Target, human triggering receptor expressed on myeloid cells 2 (TREM2): TGHNTTVFQGVAGQSLQVSCPYDSMKHWGRRKAWCRQLGEKGPCQRVVSTHNLWLLSFLRRWNGSTAITDDTLGGTLTITLRNLQPHDAGLYQCQSLHGSEADTLRKVLVEVLADPLGTKHHHHHH

Starting binder, a nanobody: QVQLVESGGGLVQAGGSLRLSCAASGFTFSSGDFWWYRQAPGKEREWVAAIMKGSGKTWYADSVKGRFTISRDNAKNTVYLQMNSLKPEDTAVYYCNVYYDDPYDDQGDYWGQGTQVTVSA

The predicted pose of the binder on its target:
């Protein structure tokens, strides 16, 4: 089955939360990951994954300014992109990991809007 | 600490070849996925090629497919990018990148300093 892309918009310099719901029974015991899709048919470069011990998946794990946590009973994977930057914009996937393979839970397009307040103090600059 | 050092850049005429190297240290080399990116002046950084741990499966951006080859030598802890049939539009700083997920540490991606490739007409 195909996946429609869900758009999440954030403002540069602020945090963005992305949620990926999934069937908790179907994905029971599986680690999750957040990856950046490179090209339409290229690889998805992993950014962050949940704790190696599945029972600890609720613990937040970081890679730089990106965090992941998994509510395994409720079936919701949450990604936090802190201090969002223009280069964070792009196509991503939430994935469910099993062995050497991955199932796509959600395709996500991250859009980064300019911070209008970030240019305000330049108005009175010569 | 993880360290990536690129080398092998330089000036070359269109149609020529270069081989870039990325020497890696500070982690178990065979457990890393390696990526080459490039950034031309005034442009955003773009992905070029990738090689996966384990199987060693390779991937290429459409703009370089058939001309560039990524490889890894686990005995030398080094990743290579063989660039053939170079074009002026290949001019950029080329960056090596690794992602790894250590069971006892946080995961992360690490970048080298970059190596300049200049292709003259």
């Amino acid at each position: 089955t195909g996946h429609n892309t869900t758009v999440f918009q954030g403002v540069a310099g602020q945090s963005l939360q992305v949620s990926c719901p999934y069937d908790s029974m179907k994905h029971w015991g599986r680690r999750k990951a957040w990856c950046r899709q490179l090209g339409e048919k290229g690889p998805c470069q992993r950014v962050v994954s949940t704790h190696n011990l599945w029972l600890l998946s609720f613990l937040r794990r970081w890679n730089g300014s990106t965090a992941i946590t998994d509510d395994t009973l409720g079936g919701t994977l949450t990604i936090t992109l802190r201090n969002l930057q223009p280069h964070d914009a792009g196509l991503y996937q939430c994935q469910s990991l099993h062995g050497s393979e991955a199932d796509t839970l959600r395709k996500v397009l991250v859009e980064v809007l300019a911070d209008p307040l970030g240019t305000k103090h330049h108005h009175h600059h010569h | 600490q993880v360290q990536l050092v690129e080398s092998g850049g330089g000036l070359v005429q269109a149609g020529g070849s270069l081989r870039l190297s990325c020497a890696a240290s500070g982690f178990t080399f065979s457990s890393g996925d390696f990526w080459w990116y490039r950034q031309a002046p005034g442009k955003e950084r773009e992905w070029v090629a990738a090689i996966m741990k384990g199987s060693g499966k390779t991937w290429y951006a459409d703009s370089v497919k058939g001309r560039f080859t990524i490889s890894r030598d686990n005995a030398k802890n080094t990743v290579y990018l063989q660039m053939n049939s170079l074009k002026p539009e290949d001019t950029a700083v080329y960056y090596c990148n690794v992602y790894y997920d250590d069971p006892y540490d946080d995961q992360g991606d690490y970048w080298g300093q970059g190596t300049q490739v200049t292709v003259s007409a």

The site lay on the target's strands around Leu38, Gly42 to Ser49 and Arg61 to Asn63, and on nearby loop residues including Arg31, Lys41 and Asn52. Numbering is sequential along each chain rather than by an antibody scheme. All structures and binding changes here were computed, not measured. Each trial changed the parent, the best binder up to then.

Trial 1 was Q107G in CDR3, where glutamine lay against target Val48 and Arg61 and hydrogen-bonded to Ser49. The predicted association seemed to hold. Gly107 formed a backbone hydrogen bond with target Trp62, which binder Asp106 also engaged, perhaps offsetting the lost side chain.

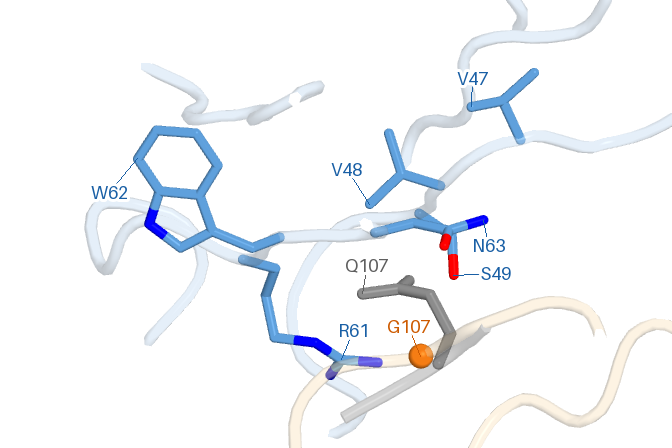
Q107G near target Val48, Ser49, Arg61 and Trp62, with the old side chain gray, the new residue orange and target residues blue. Dashes in these pictures mark polar contacts in a single prediction; the description keeps to bonds found in a majority of the models.

Trial 2, Y99D, replaced a CDR3 ring resting on target Arg46 and Val47. The variant was predicted to bind about as well as the parent. Aspartate only grazed Arg46, suggesting that the ring was not essential.

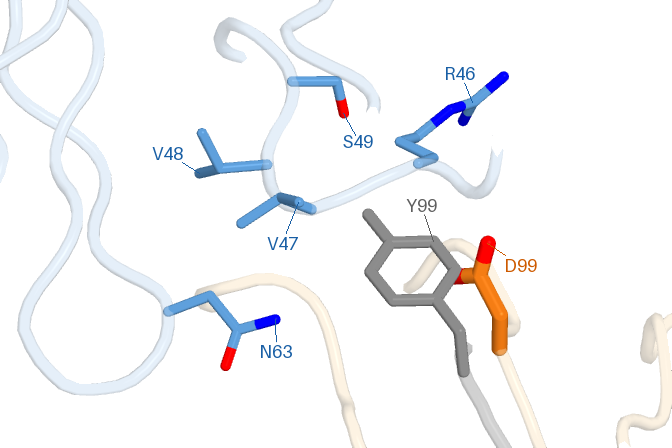
Y99D beside target Arg46 and Val47.

Trial 3, P103R, changed a CDR3 proline lying against target Asn52. The modelled grip was essentially unchanged. Arg103 hydrogen-bonded to Asn52 through its backbone, while binder Asp105 lost its backbone bond to target Arg61, possibly an even trade.

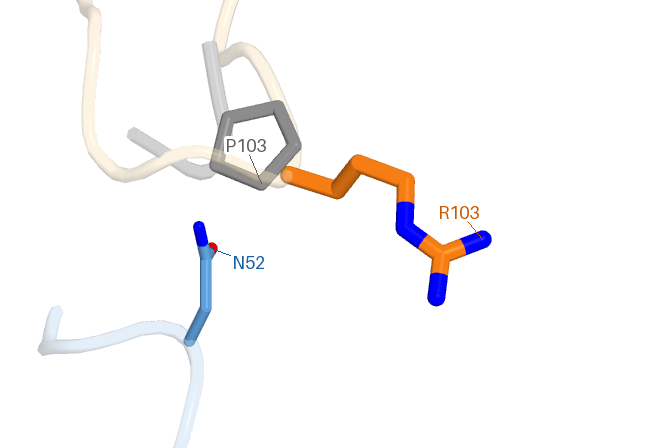
P103R beside target Asn52.

Trial 4 was D101Y in CDR3, where aspartate formed salt bridges with target Arg31 and Arg61 and a hydrogen bond with Ser49. The predicted association deteriorated sharply. The variant could not be placed reliably on the target, probably because a bulky, neutral ring could not replace a carboxylate between arginines.

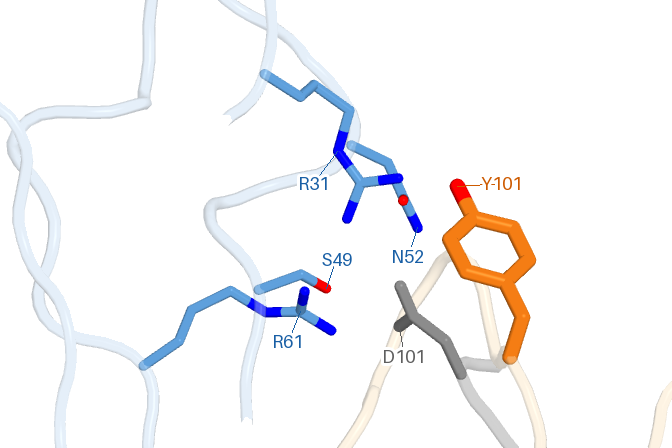
D101Y overlaid on the parent's pose, with target Arg31, Ser49 and Arg61.

Trial 5, D102A, removed a CDR3 carboxylate that only brushed target Asn52 and Arg61. Predicted binding matched the parent's. Ala102 made a backbone hydrogen bond to Asn52, so the acid appeared dispensable.

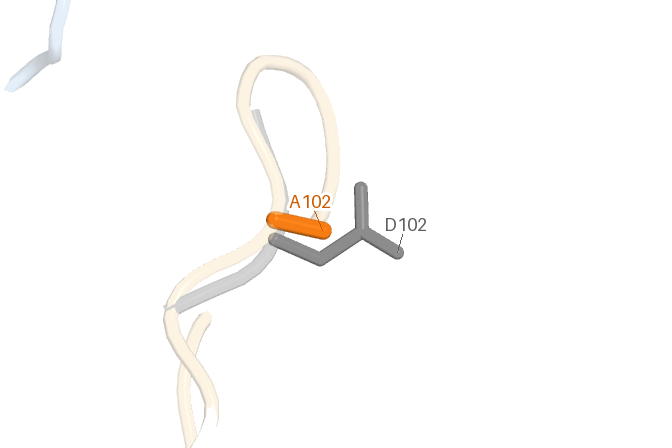
D102A, with no target residue close enough to draw.

Trial 6, D106L, replaced a CDR3 aspartate at the fringe of target Arg61 and Trp62. It left the computed grip much as it was. Leucine scarcely reached Arg61 and apparently found no surface to bury itself against.

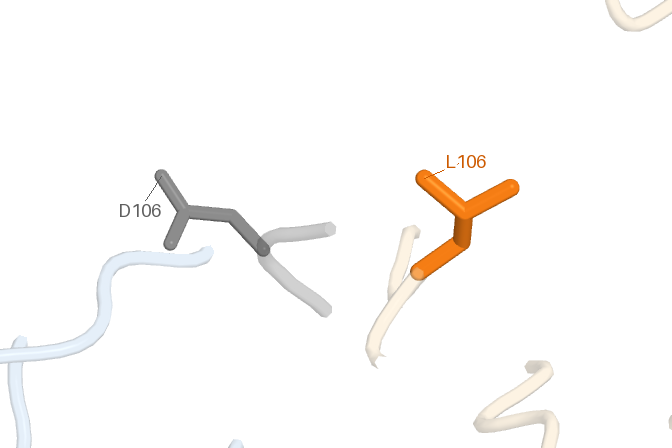
D106L, with the parent overlaid on the variant's pose.

Trial 7 was W35Y in CDR1, where tryptophan packed against target Leu38, Pro43 and Gln45. The predicted association improved greatly, and this variant became the parent. Tyr35 kept Leu38 and Gln45 but left Pro43. Binder framework residue Trp47 gained contact with target Gly42, while binder Asp105 lost its backbone bond to Arg61. The smaller ring may have let this face settle more snugly.

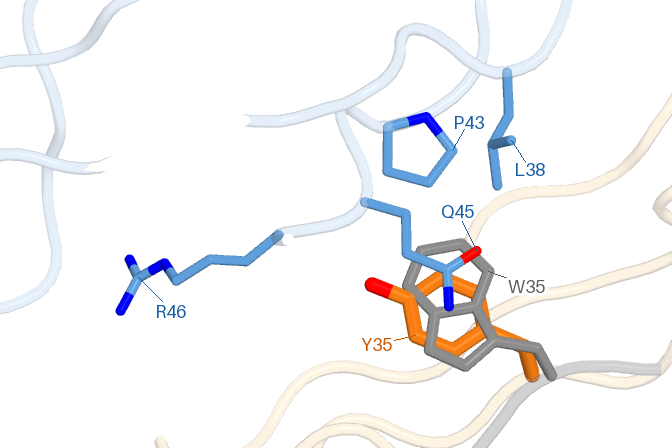
W35Y among target Leu38, Pro43 and Gln45.

Trial 8, D105Q, neutralized a CDR3 aspartate that now touched target His51 and formed a salt bridge with Arg61. The variant was predicted to be about as good a binder as the parent. Glutamine made only glancing contact with Arg61, so that salt bridge had probably contributed little.

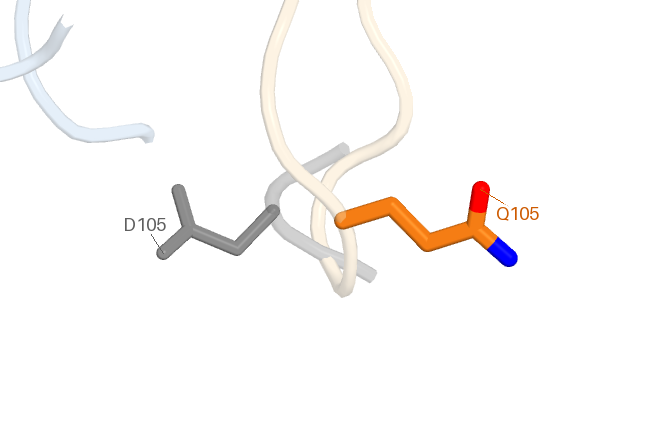
D105Q, with the parent overlaid on the variant's pose.

Trial 9 was Y99H. In this parent, the tyrosine lay on target Arg46 and Val47 and hydrogen-bonded to Ser49. The change loosened the modelled grip. Histidine retained only Arg46, although binder Asp101 gained a salt bridge to that arginine. Since aspartate had been tolerated here in the earlier parent, lost contacts alone did not explain the decline.

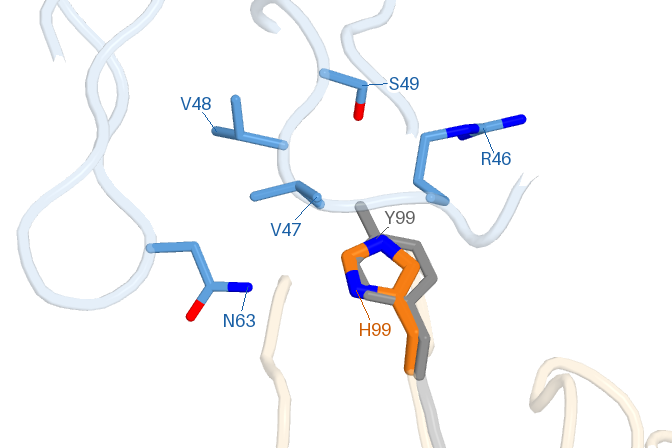
Y99H beside target Arg46, Val47 and Ser49.

Trial 10, Y104Q, changed a CDR3 tyrosine with no lasting target contact. The predicted association held steady. Glutamine found no stable partner either, consistent with a position outside the interface.

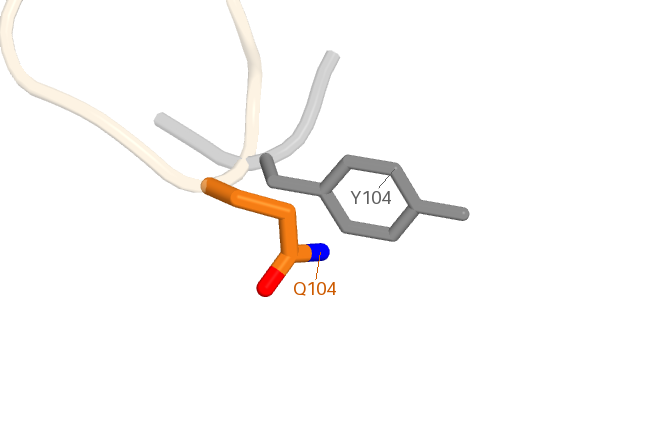
Y104Q, with no target residue close enough to draw.

Trial 11, Y104W, put a larger ring in place of the same unengaged tyrosine. Predicted binding was again on a par with the parent's. Tryptophan also stayed clear of the target, so side-chain size seemed to matter little here.

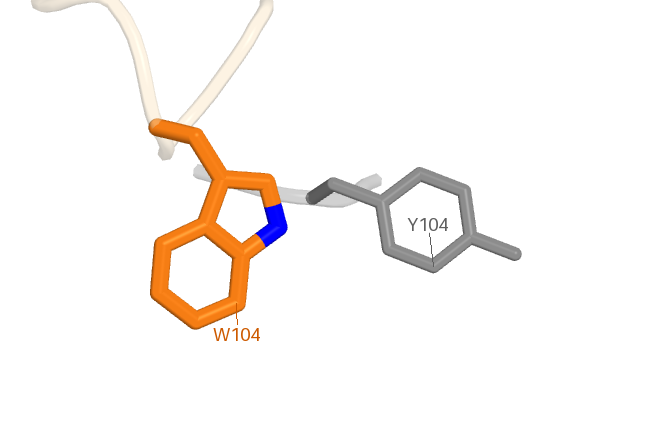
Y104W, with the parent overlaid on the variant's pose.

Trial 12, Y99I, returned to the tyrosine contacting target Arg46, Val47 and Ser49. It tightened the modelled grip, and the variant, carrying W35Y and Y99I, became the parent. Ile99 packed against Gln45 and Arg46. Binder Gln107 traded packing on target Arg61 for Asn63, binder Asp109 hydrogen-bonded to Asn63, and binder Asp105 regained its backbone bond to Arg61. A branched hydrocarbon may have suited the nonpolar stems of Gln45 and Arg46 better than the rings or the acid, letting CDR3 reseat.

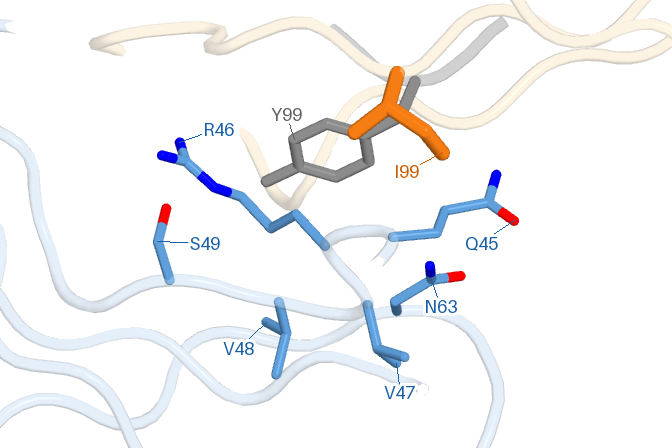
Y99I beside target Gln45, Arg46 and Val47.

Trial 13 was W59M in CDR2, where tryptophan covered target Lys41, Gly42 and Pro43. The predicted association weakened. Methionine kept Gly42 and Pro43 but lost Lys41. Binder Tyr35 and Ala50 picked up Pro43, yet CDR3 lost backbone bonds to target Arg61 and packing on Trp62. The broad, rigid ring probably steadied this turn of the target better than a flexible chain.

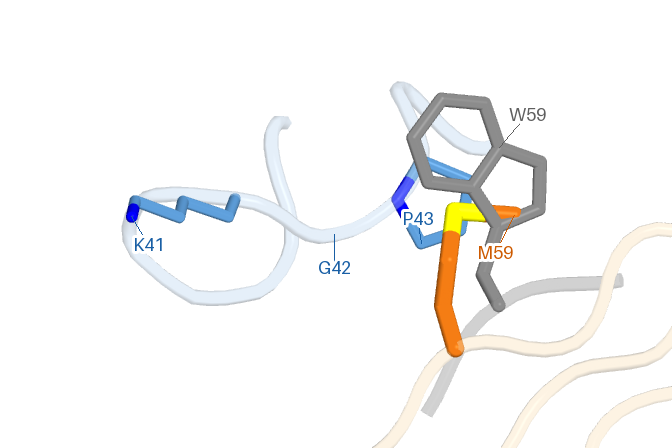
W59M against target Lys41, Gly42 and Pro43.

Trial 14, D101G, removed the carboxylate that now paired with target Arg31, Arg46 and Arg61 and hydrogen-bonded to Ser49. The variant was predicted to be a far worse binder than the parent. Glycine made no persistent contact, and the pose shifted: binder Tyr104 reached target His51, while binder Ile99 left Arg46. With both a large and a minimal neutral residue faring badly, the acid itself appeared to be the anchor.

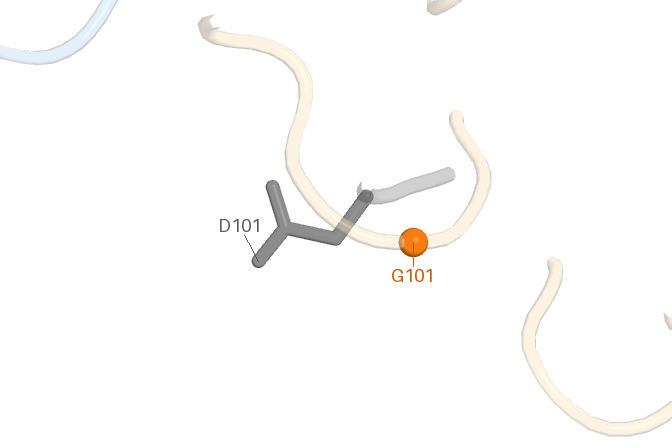
D101G, with the parent overlaid on the variant's pose.

Trial 15 was Q107H. The glutamine now packed on target Val48 and Asn63, hydrogen-bonded to Ser49's side chain and backbone, and paired backbone to backbone with Trp62. The change weakened the computed grip. Histidine kept the packing but exchanged those bonds for one to Arg61, and binder Asp102 and Asp106 lost their respective backbone bond to Arg61 and packing on Trp62. Glycine had been tolerated earlier while pairing with Trp62, so the ring may have hurt by displacing the loop.

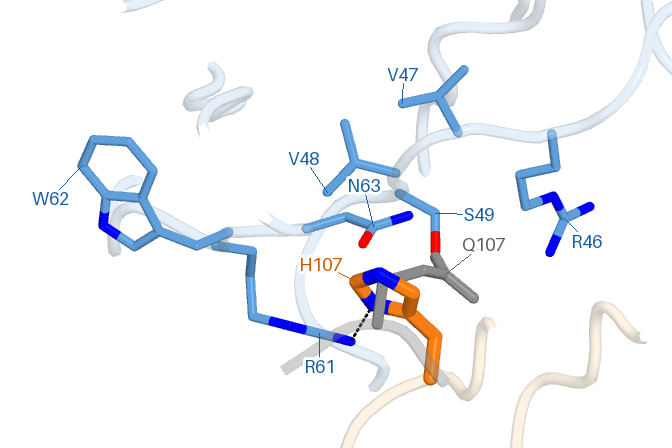
Q107H among target Val48, Ser49, Arg61, Trp62 and Asn63.

Trial 16, D109E, lengthened a CDR3 aspartate that both packed against and hydrogen-bonded to target Asn63. The predicted association deteriorated. Glutamate kept the bond but not the packing, and contacts from binder Asp102, Asp106 and Gln107 to target Arg61 and Trp62 were lost. The extra methylene probably nudged the loop out of register.

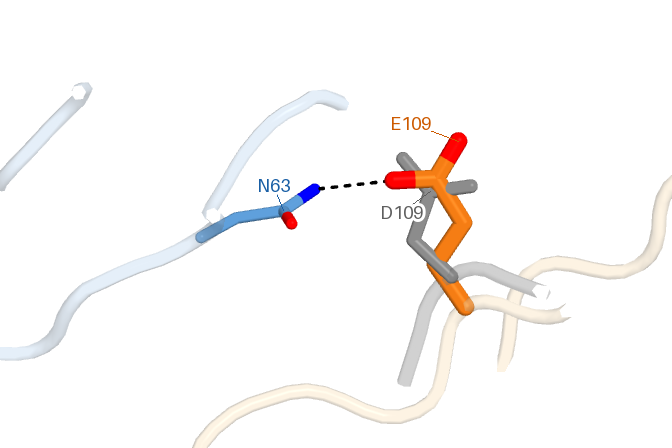
D109E beside target Asn63.

Trial 17, Y35D, replaced the CDR1 ring resting on target Leu38 and Gln45. The variant was predicted to bind far worse than the parent. No dependable binding arrangement emerged. A short, charged side chain was presumably a poor cover for Leu38, which both aromatic residues had reached.

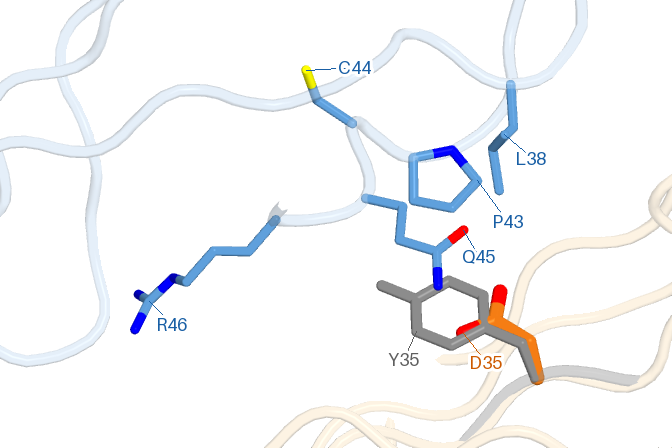
Y35D overlaid on the parent's pose, with target Leu38, Pro43 and Gln45.

The best design overall carried W35Y and Y99I. Its interface was modelled with confidence, and it was predicted to bind far better than the starting nanobody.

Final binder: QVQLVESGGGLVQAGGSLRLSCAASGFTFSSGDFYWYRQAPGKEREWVAAIMKGSGKTWYADSVKGRFTISRDNAKNTVYLQMNSLKPEDTAVYYCNVIYDDPYDDQGDYWGQGTQVTVSA

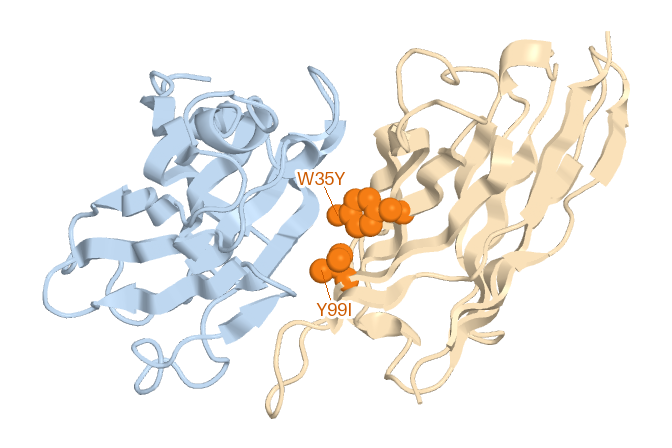
The final complex, with the target pale blue, the binder pale orange and side chains differing from the start as orange spheres.

The predictions favored a binder that met this target with an aromatic face and an acidic anchor. Against target Leu38 and Lys41 to Gln45, they preferred tyrosine at binder position 35 and tryptophan at 59. Binder Trp47 also packed there, and Tyr37 and Asn97 hydrogen-bonded to target Gln45, though these were never varied. The target's cluster of Arg31, Arg46 and Arg61 called for aspartate at 101, with isoleucine the best residue tried at 99. Along target Val48, Ser49, Trp62 and Asn63, Gln107 and the short Asp109 appeared to keep CDR3 seated. Binder positions 102 to 106 tolerated the changes tried. The models argued against losing the acid at 101, an acid at 35, methionine at 59, histidine at 99 or 107, and a longer acid at 109.